A lone phenylalanine, carried on a helix, stands out among the many polar and aliphatic residues of this site. The target is an antitoxin VbhA domain-containing protein from Mesorhizobium, and the binder is a nanobody, numbered sequentially along its chain. All structures and outcomes here are model predictions, so experiments might show different effects on binding.

Target sequence: MSVTDQALRYGILSAKELALLSRAFDTACRQRLVDDHSLEAEIIAEEIVAAYRHGVRSEDELIKAAGTSSHIG

Starting nanobody: QVQLQESGGGLVQPGGSLRLSCAASGSTSSISSMGWYRQVPGKERELVATIFSDGGLLFADSARGRFTISRGNAKNTVYLQMNNLKPEDTAVYYCWSSLSFFSGALTWGQGTQVTVSS

Backbone model:
């Protein structure tokens, strides 16, 4: 499930916020050298949406939130 | 590489109906969800309705009960049936789509004007 579809299902309806989440996801995957079709990418998408739901609104902080709980191993 | 083209907008009296259509072209196999946002000048775009790839629906409160959304057999076309239109529904209506990859990047059409006035 894409980061956008997850966000919509959780009630994140603003076009600006969806674009923010999509950008954060793309950047997080690029920085971590994660294929955006992988299971690791799905975890990153879930973490970004969760951070947003808990009040994180900065693109930089959303990118960081995706990295703190998921060490690739 | 998905292009969206809206049609069906126009001028309608309060209480009337309109049906908007959106046709996707290009790399349409990558499309996941489709839907509609609308924009009043000076305001942000607001959700109207979404149809997800699994057929699930999402409506804004302002649209619930008056609007329906459906998708064509090939999933390249989405329709918005708008009934019992009110002046506050006056806006530019934008079709949008998301890709099937995890990023879900949004693609927008150019918009179609709906004007509800007597």
């Amino acid at each position: 499930m894409s980061v956008t579809d997850q966000a919509l299902r959780y009630g994140i309806l603003s076009a600006k916020e969806l674009a923010l989440l999509s950008r954060a996801f793309d950047t997080a995957c690029r920085q971590r050298l994660v294929d955006d079709h992988s299971l690791e990418a799905e975890i990153i998408a879930e973490e970004i949406v969760a951070a947003y739901r808990h009040g994180v609104r900065s693109e930089d902080e959303l990118i960081k939130a995706a990295g703190t709980s998921s060490h690739i191993g | 590489q998905v292009q969206l083209q809206e049609s069906g907008g126009g001028l309608v009296q309060p209480g009337g109906s309109l049906r908007l259509s959106c046709a996707a072209s290009g790399s349409t196999s990558s499309i996941s969800s489709m839907g509609w946002y609308r924009q009043v000048p000076g305001k942000e775009r607001e959700l109207v309705a979404t149809i997800f790839s699994d057929g699930g629906l999402l409506f804004a409160d302002s649209a619930r009960g008056r609007f329906t959304i459906s998708r064509g057999n090939a999933k390249n076309t989405v329709y918005l049936q708008m009934n019992n239109l009110k002046p506050e529904d006056t806006a530019v209506y934008y079709c949008w789509s998301s890709l099937s990859f995890f990023s879900g990047a949004l693609t927008w059409g150019q918009g179609t004007q709906v004007t509800v006035s007597s």

At the start, the binder's CDR1 and CDR2 faced target Asp5, Leu8 and Arg9, its framework covered Leu13, Ala15 and Lys16, and its CDR3 reached the target's N-terminus and Phe25. Every replacement below is in the binder, and the residues it touches are the target's.

Round 1 tried F101Y+F102Y in CDR3. Phe101 had rested on His37, while Phe102 lay against Met1, Phe25 and Glu42 and made a backbone hydrogen bond with Val3. The pair was predicted to be harmless, without gain, and was not kept. Tyr101 stayed on His37, but Tyr102 only grazed Asp36 and His37, and binder Gly104 lost its bond to Thr4. New packing of binder Trp96 on Thr4 may have compensated.

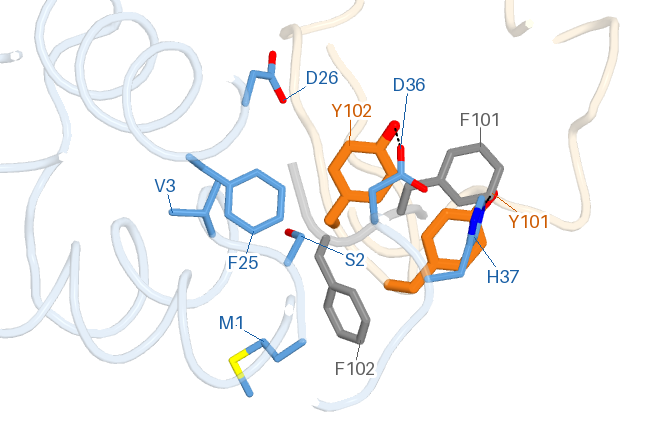
F101Y+F102Y near target Val3, Phe25 and His37, with old side chains gray, new ones orange and target residues blue. The close-ups each come from a single predicted structure, whose polar contacts are dashed; the discussion ignores those that don't recur across predictions.

Round 2 combined D54E+S103N. Asp54 in CDR2 had a salt bridge with Arg9, and Ser103 in CDR3 touched Phe25 and bonded through its backbone to Ser22. Predicted affinity hardly moved, so the starting design stayed. Glu54 kept the bridge and Asn103 kept the Phe25 contact, though not the Ser22 bond. Arg9 apparently accepts an acid of either length.

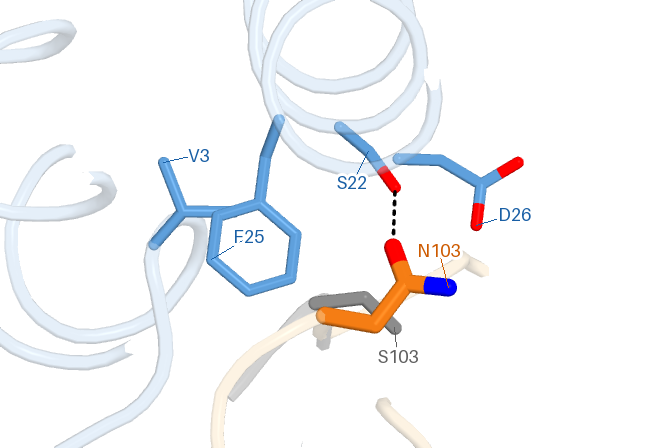
S103N with target Ser22, Phe25 and Asp26.

Round 3 brought S33I+F101R+F102L. Ser33 in CDR1 had hydrogen-bonded to Asp5, and the two phenylalanines covered His37 and the patch around Phe25. Predicted affinity increased, and this became the running best. Ile33 packed against Thr4, Asp5 and Leu8, Arg101 formed a salt bridge with Asp36, and Leu102 fitted against Phe25, Ala41 and Glu42 while keeping the Val3 bond. Added nonpolar contact and charge pairing probably outweighed the loss of Asp5 bonds from binder serines 32, 33 and 98, though no single replacement can be credited.

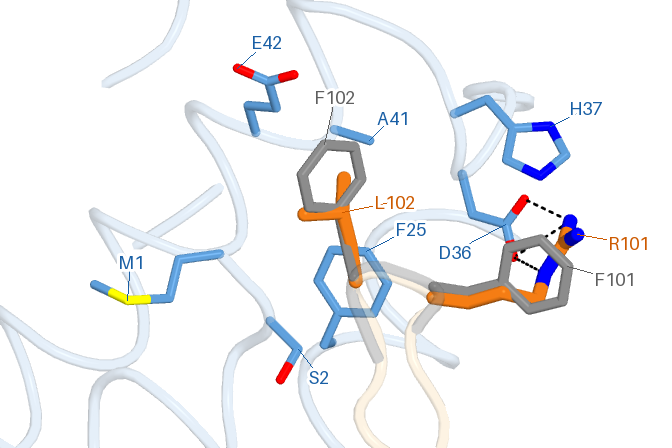
F101R+F102L among target Phe25, Asp36, His37, Ala41 and Glu42.

In round 4, D54E+L102Y+G104D changed the Arg9 partner, the leucine on Phe25, and the CDR3 glycine whose backbone bonded to Thr4. The variant scored below the running best and was dropped. Glu54 held its bridge, but Tyr102 shifted to Met1, Asp36 and Glu42, Asp104 merely brushed Ser22 and Asp26, and binder Ser103 let go of Ser22 and Phe25. The loop seems to have been displaced, perhaps partly because one acid approached another.

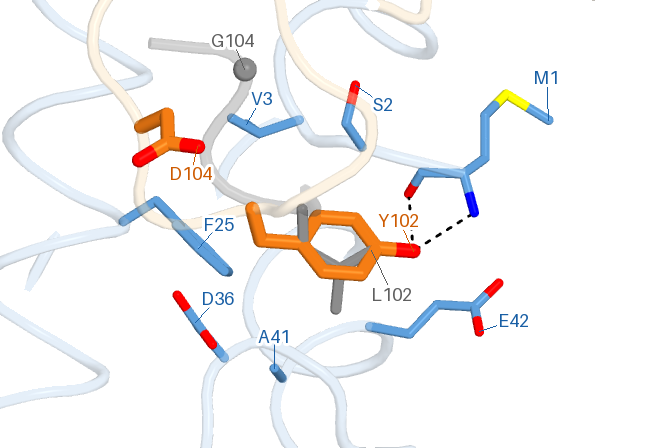
L102Y+G104D with target Met1, Val3, Phe25, Asp36 and Glu42.

Round 5 used L102Y+G104V, again replacing the residues that bonded to Val3 and Thr4. By the model, this design was much less likely to bind, and it was discarded. Tyr102 found no lasting contact, and Val104 moved to Ser22 and Asp26. A branched side chain may not fit where glycine lay close to the target.

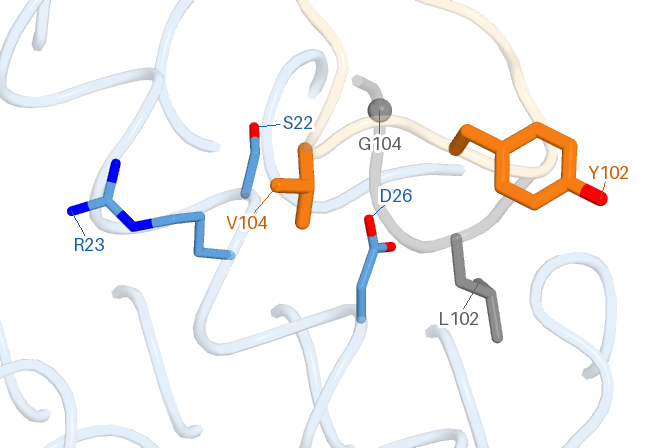
L102Y+G104V near target Ser22, Arg23 and Asp26, with the old binder laid onto the new pose.

Round 6 paired I33G+L58Q. Ile33 had covered Thr4, Asp5 and Leu8, and Leu58 in CDR2 also leaned on Leu8. The combination was predicted to be very harmful and was not kept. The model could not place the binder reliably, so the new contacts are unknown. Taking two nonpolar side chains away from Leu8 is a plausible cause, but this round could not separate them.

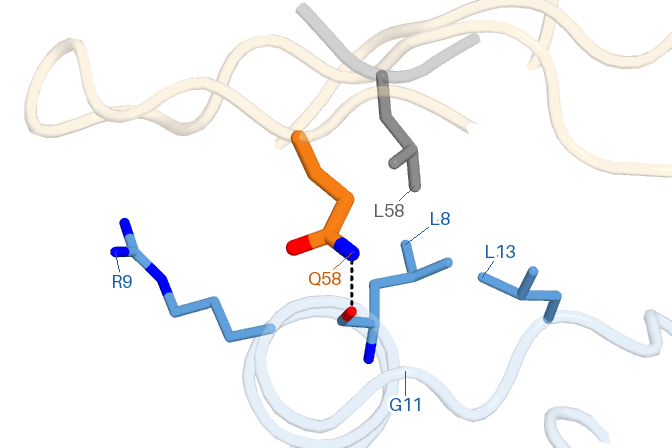
L58Q with target Leu8, Arg9 and Leu13.

Round 7 tested L58Y+L102V+G104L, at positions that had touched Leu8, the Phe25 patch and Thr4, respectively. Predicted affinity decreased sharply, leaving the running best in place. No dependable binding geometry emerged. Valine may reach too little of the patch, and either larger residue could have crowded the interface.

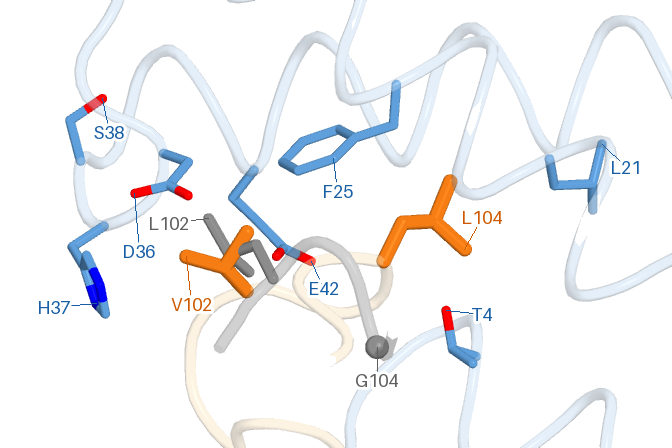
L102V+G104L near target Thr4, Phe25 and Glu42.

Round 8 introduced I33V+F52Y+L102S. Ile33 and the CDR2 residue Phe52 had shared Asp5 and Leu8, with Phe52 also touching Arg9, while Leu102 lay on Phe25. This set scored far below the running best and was rejected. Its placement was too uncertain to read, but shrinking side chains at both nonpolar patches would be expected to weaken packing.

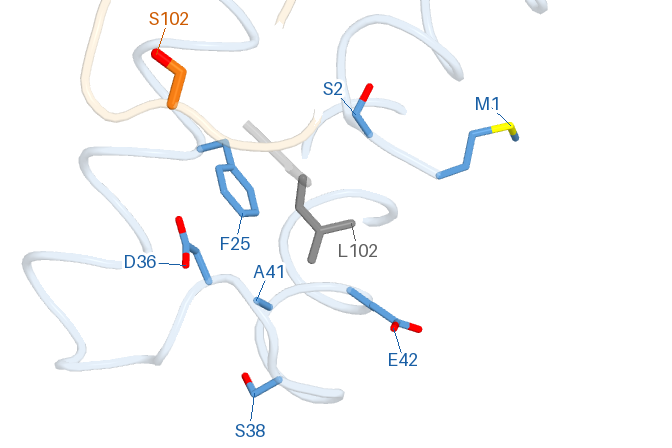
L102S near target Phe25, Ala41 and Glu42, with the variant laid onto the earlier pose.

Round 9 was L58I+L99P. Leu58 had packed on Leu8, whereas Leu99 in CDR3 only skimmed Ser2. The pair was predicted to diminish binding and was set aside. Both new residues made the same contacts as the old, so contacts do not explain the drop. Proline may have constrained the loop unfavorably.

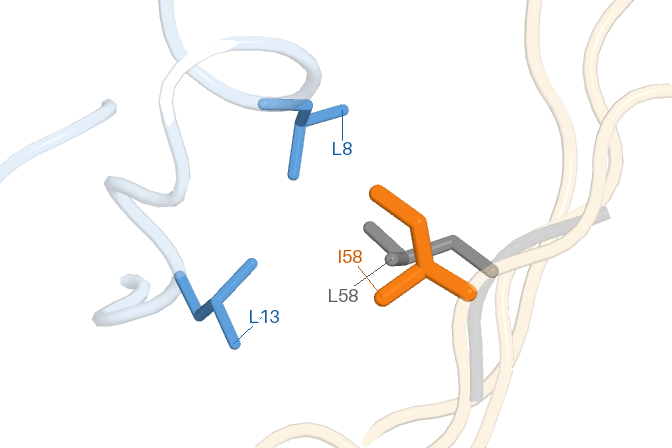
L58I beside target Leu8 and Leu13.

Round 10 made F52N+G104T+L106Y. Phe52 had spanned Asp5, Leu8 and Arg9, Gly104 bonded to Thr4, and Leu106 in CDR3 sat on Leu18. The modelled chance of binding fell steeply, and nothing was carried forward. The complex had no trustworthy arrangement. Losing the ring over Leu8 or adding bulk to CDR3 could each be responsible.

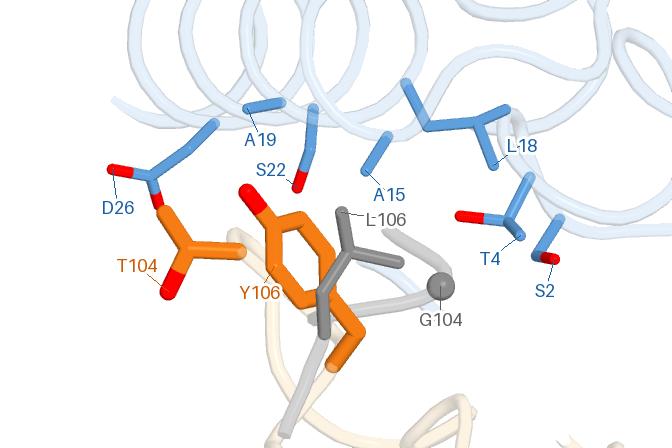
G104T+L106Y with target Thr4, Leu18 and Ser22.

Round 11 applied F52W+L102Y+G104Q to the residues on Leu8, Phe25 and Thr4. It was predicted to be strongly harmful and was dropped. Trp52 hydrogen-bonded to Asp5 and still covered Leu8, but it left Arg9, and binder Asp54 lost its salt bridge. Tyr102 moved toward Met1 and Ser2 while still touching Phe25, and Gln104 scarcely reached Ser22. The bulkier residues probably shifted the whole binder.

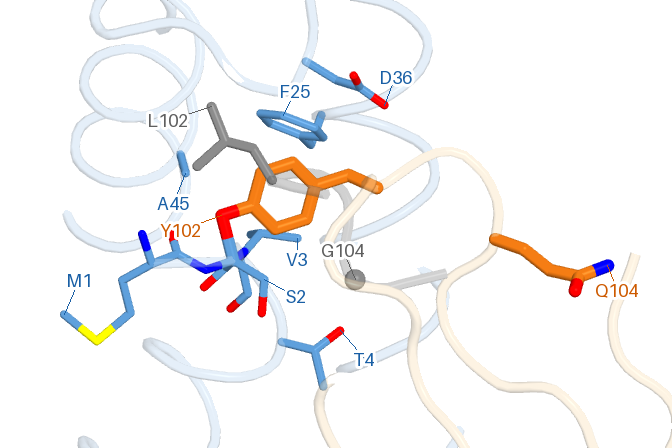
L102Y+G104Q near target Met1, Ser2, Thr4 and Phe25, with the old binder laid onto the new pose.

Round 12 joined L58Q+S100G. Leu58 had leaned on Leu8, and Ser100 in CDR3 had no consistent partner. The pair was predicted to boost binding and became the running best. Gln58 hydrogen-bonded to the backbone of Leu8. Gly100 only grazed Ser2, but binder Ser103 gained bonds to Ser22 and Asp26, and binder Ala105 gained a backbone bond to Ser22. Glycine may have let the loop settle, although the two effects were not separated. Since Gln58 was accepted here, I33G looks the likelier culprit in round 6.

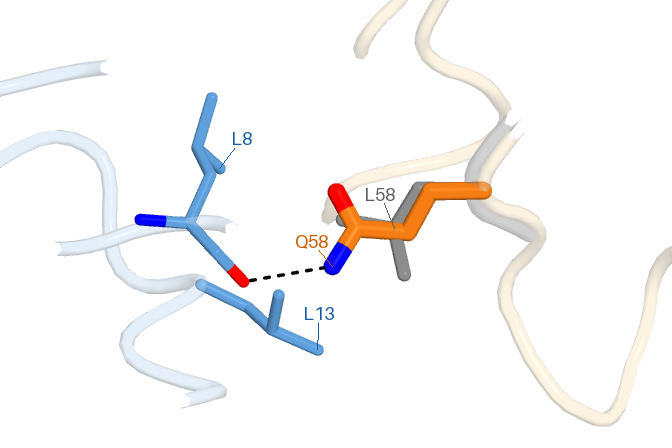
L58Q beside target Leu8 and Leu13.

Round 13 tried S29F+S98T+L106M. Ser29 in CDR1 had no regular contact, Ser98 in CDR3 brushed Ser2 and Thr4, and Leu106 now lay on Leu18 and Ala19. The variant scored level with the running best and was not adopted. Phe29 found no partner, and Met106 touched the target only lightly. Thr98 packed on Thr4 as binder Ile33 and Trp96 left it, suggesting an even trade.

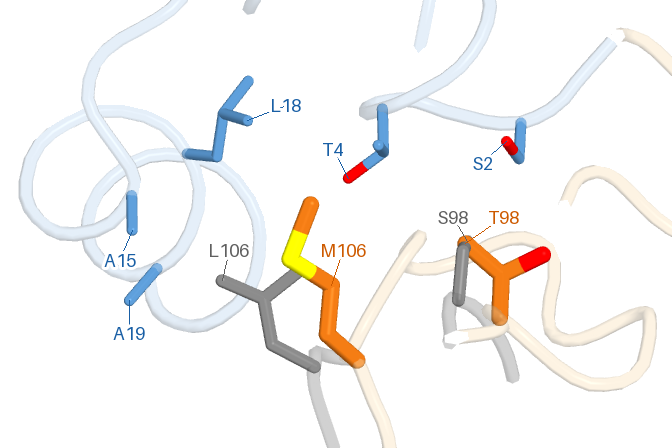
S98T+L106M with target Ser2, Thr4, Leu18 and Ala19.

In round 14, F52L+S98R+G104I replaced the ring on Leu8, the serine beside Ser2 and Thr4, and the glycine bonded to Thr4. The model found binding far less likely, so the running best stood. It gave no convincing complex. Arginine and isoleucine may both be too large for the space near Thr4, and leucine offers a smaller face than phenylalanine.

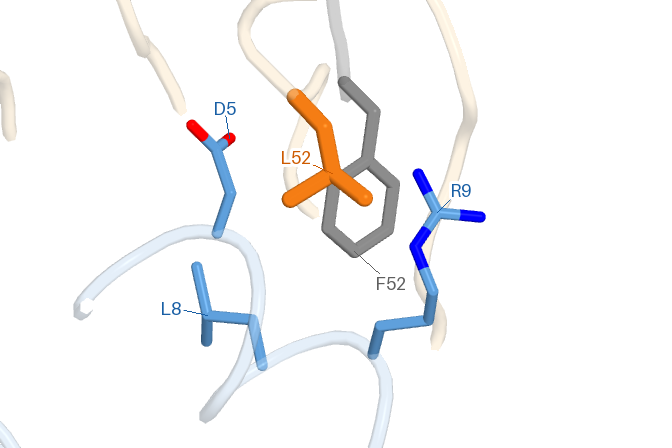
F52L with target Asp5, Leu8 and Arg9.

Round 15 used F52I+L102Y+G104A, again at the contacts with Leu8, Phe25 and Thr4. A large decrease in predicted affinity ruled it out. Ile52 kept Leu8 and Arg9 but not Asp5, Tyr102 moved to Asp36 and His37, and Ala104 took over Ser22 from binder Ser103, which also left Phe25. Even a methyl group at 104 may disturb the loop, though it was not tested alone.

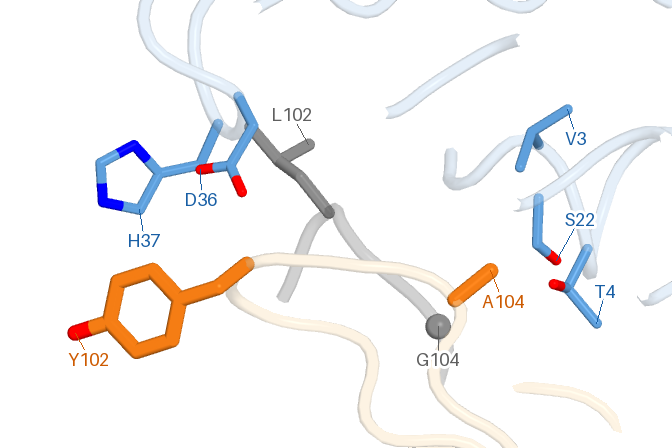
L102Y+G104A near target Thr4, Ser22, Asp36 and His37, with the old binder laid onto the new pose.

Round 16 combined I33L+R101Q+L106E. Ile33 had packed around Leu8, and Leu106 on Leu18 and Ala19. In the running best, Arg101 bridged to Glu42, lay on His37, and bonded to the backbones of Ser2 and His37. The set was predicted to diminish binding greatly and was discarded. Its position on the target was unresolved. Removing a charge pair and putting an acid on a nonpolar surface are both likely costs.

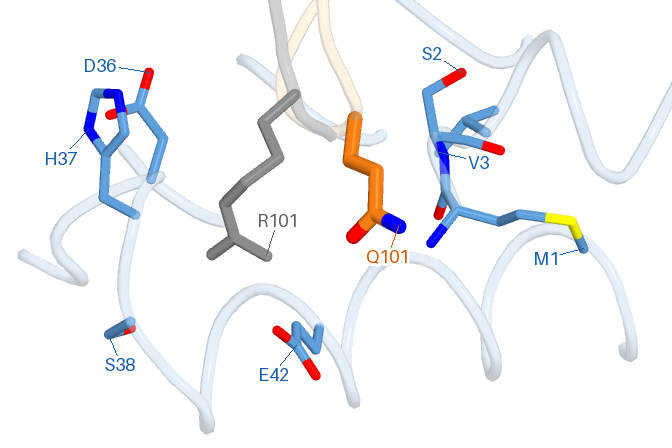
R101Q near target Ser2, Asp36, His37 and Glu42, with the variant laid onto the earlier pose.

Round 17 paired G56I+L106M. Gly56 in CDR2 had no stable contact, and Leu106 covered Leu18 and Ala19. These replacements were predicted to be harmless but no help, and were not kept. Ile56 just reached Arg9, and Met106 packed on Ala15 and Leu18. As in round 13, methionine seemed an adequate nonpolar substitute.

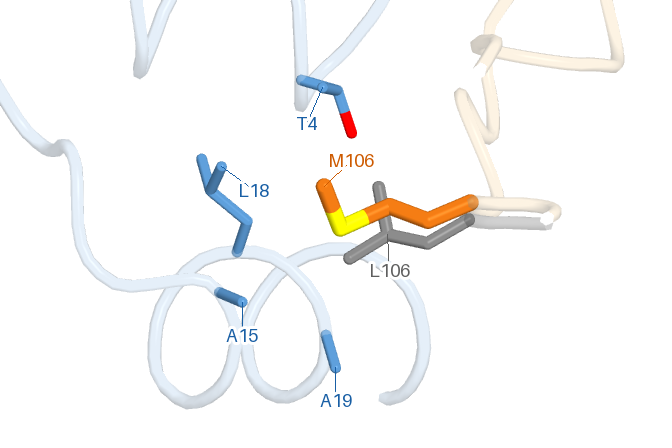
L106M with target Ala15, Leu18 and Ala19.

Round 18 tested I33S+L102Y. Ile33 had touched Thr4, Asp5 and Leu8, and Leu102 had touched Phe25, Ala41 and Glu42. Predicted affinity decreased, and the running best remained. Ser33 traded its packing for a hydrogen bond to Asp5. Tyr102 kept all the leucine's contacts, reached His37 and bonded to Glu42. That points tentatively to the loss of isoleucine, and suggests tyrosine can fit when Gly104 is present.

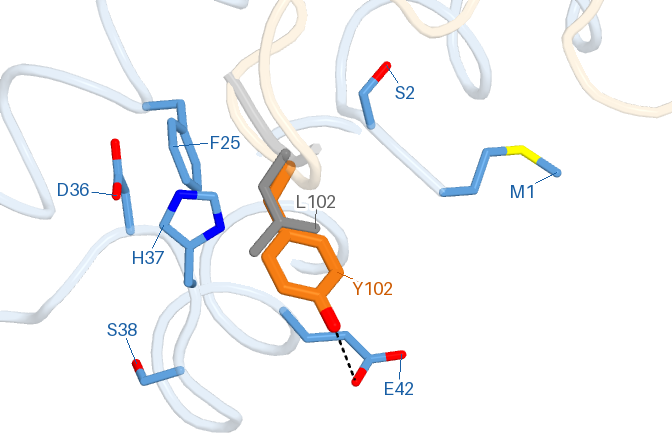
L102Y among target Phe25, His37 and Glu42.

The best design overall came from round 12 and carried S33I+L58Q+S100G+F101R+F102L. It scored far above the starting nanobody, with moderate confidence in its predicted interface.

Final nanobody: QVQLQESGGGLVQPGGSLRLSCAASGSTSSISIMGWYRQVPGKERELVATIFSDGGLQFADSARGRFTISRGNAKNTVYLQMNNLKPEDTAVYYCWSSLGRLSGALTWGQGTQVTVSS

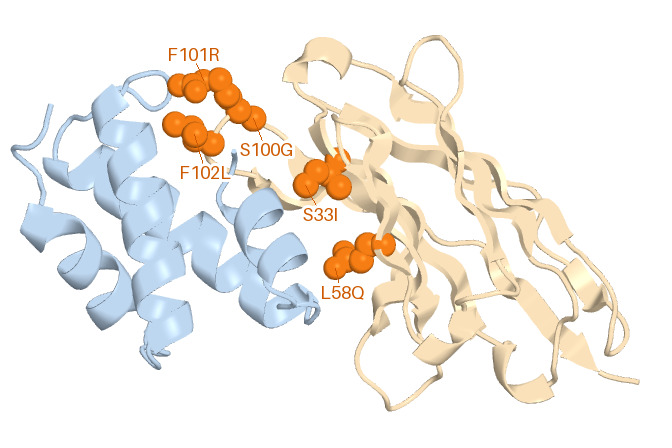
The final complex, with the target pale blue, the binder pale orange, and side chains that differ from the start as orange spheres.

The predictions favor a binder that covers two nonpolar patches and pairs the charges beside them. Around target Leu8, they favor isoleucine at binder position 33, phenylalanine at 52, an acid at 54 for Arg9, and glutamine at 58 to reach the backbone. Around target Phe25, they favor leucine at 102 and arginine at 101 toward Asp36 or Glu42, within a loop that has glycines at 100 and 104 and bonds to the target's N-terminal backbone and Ser22. Position 106 suits leucine or methionine against Leu18. Binder Tyr37, Glu44, Leu47, Trp96 and Trp108 also contribute contacts but were never varied.

The predictions argue most consistently against any side chain at 104 and against replacing Phe52, and also against glycine or serine at 33 and an acid at 106. Every one of those replacements came with others, so these cautions rest on patterns across rounds rather than isolated effects.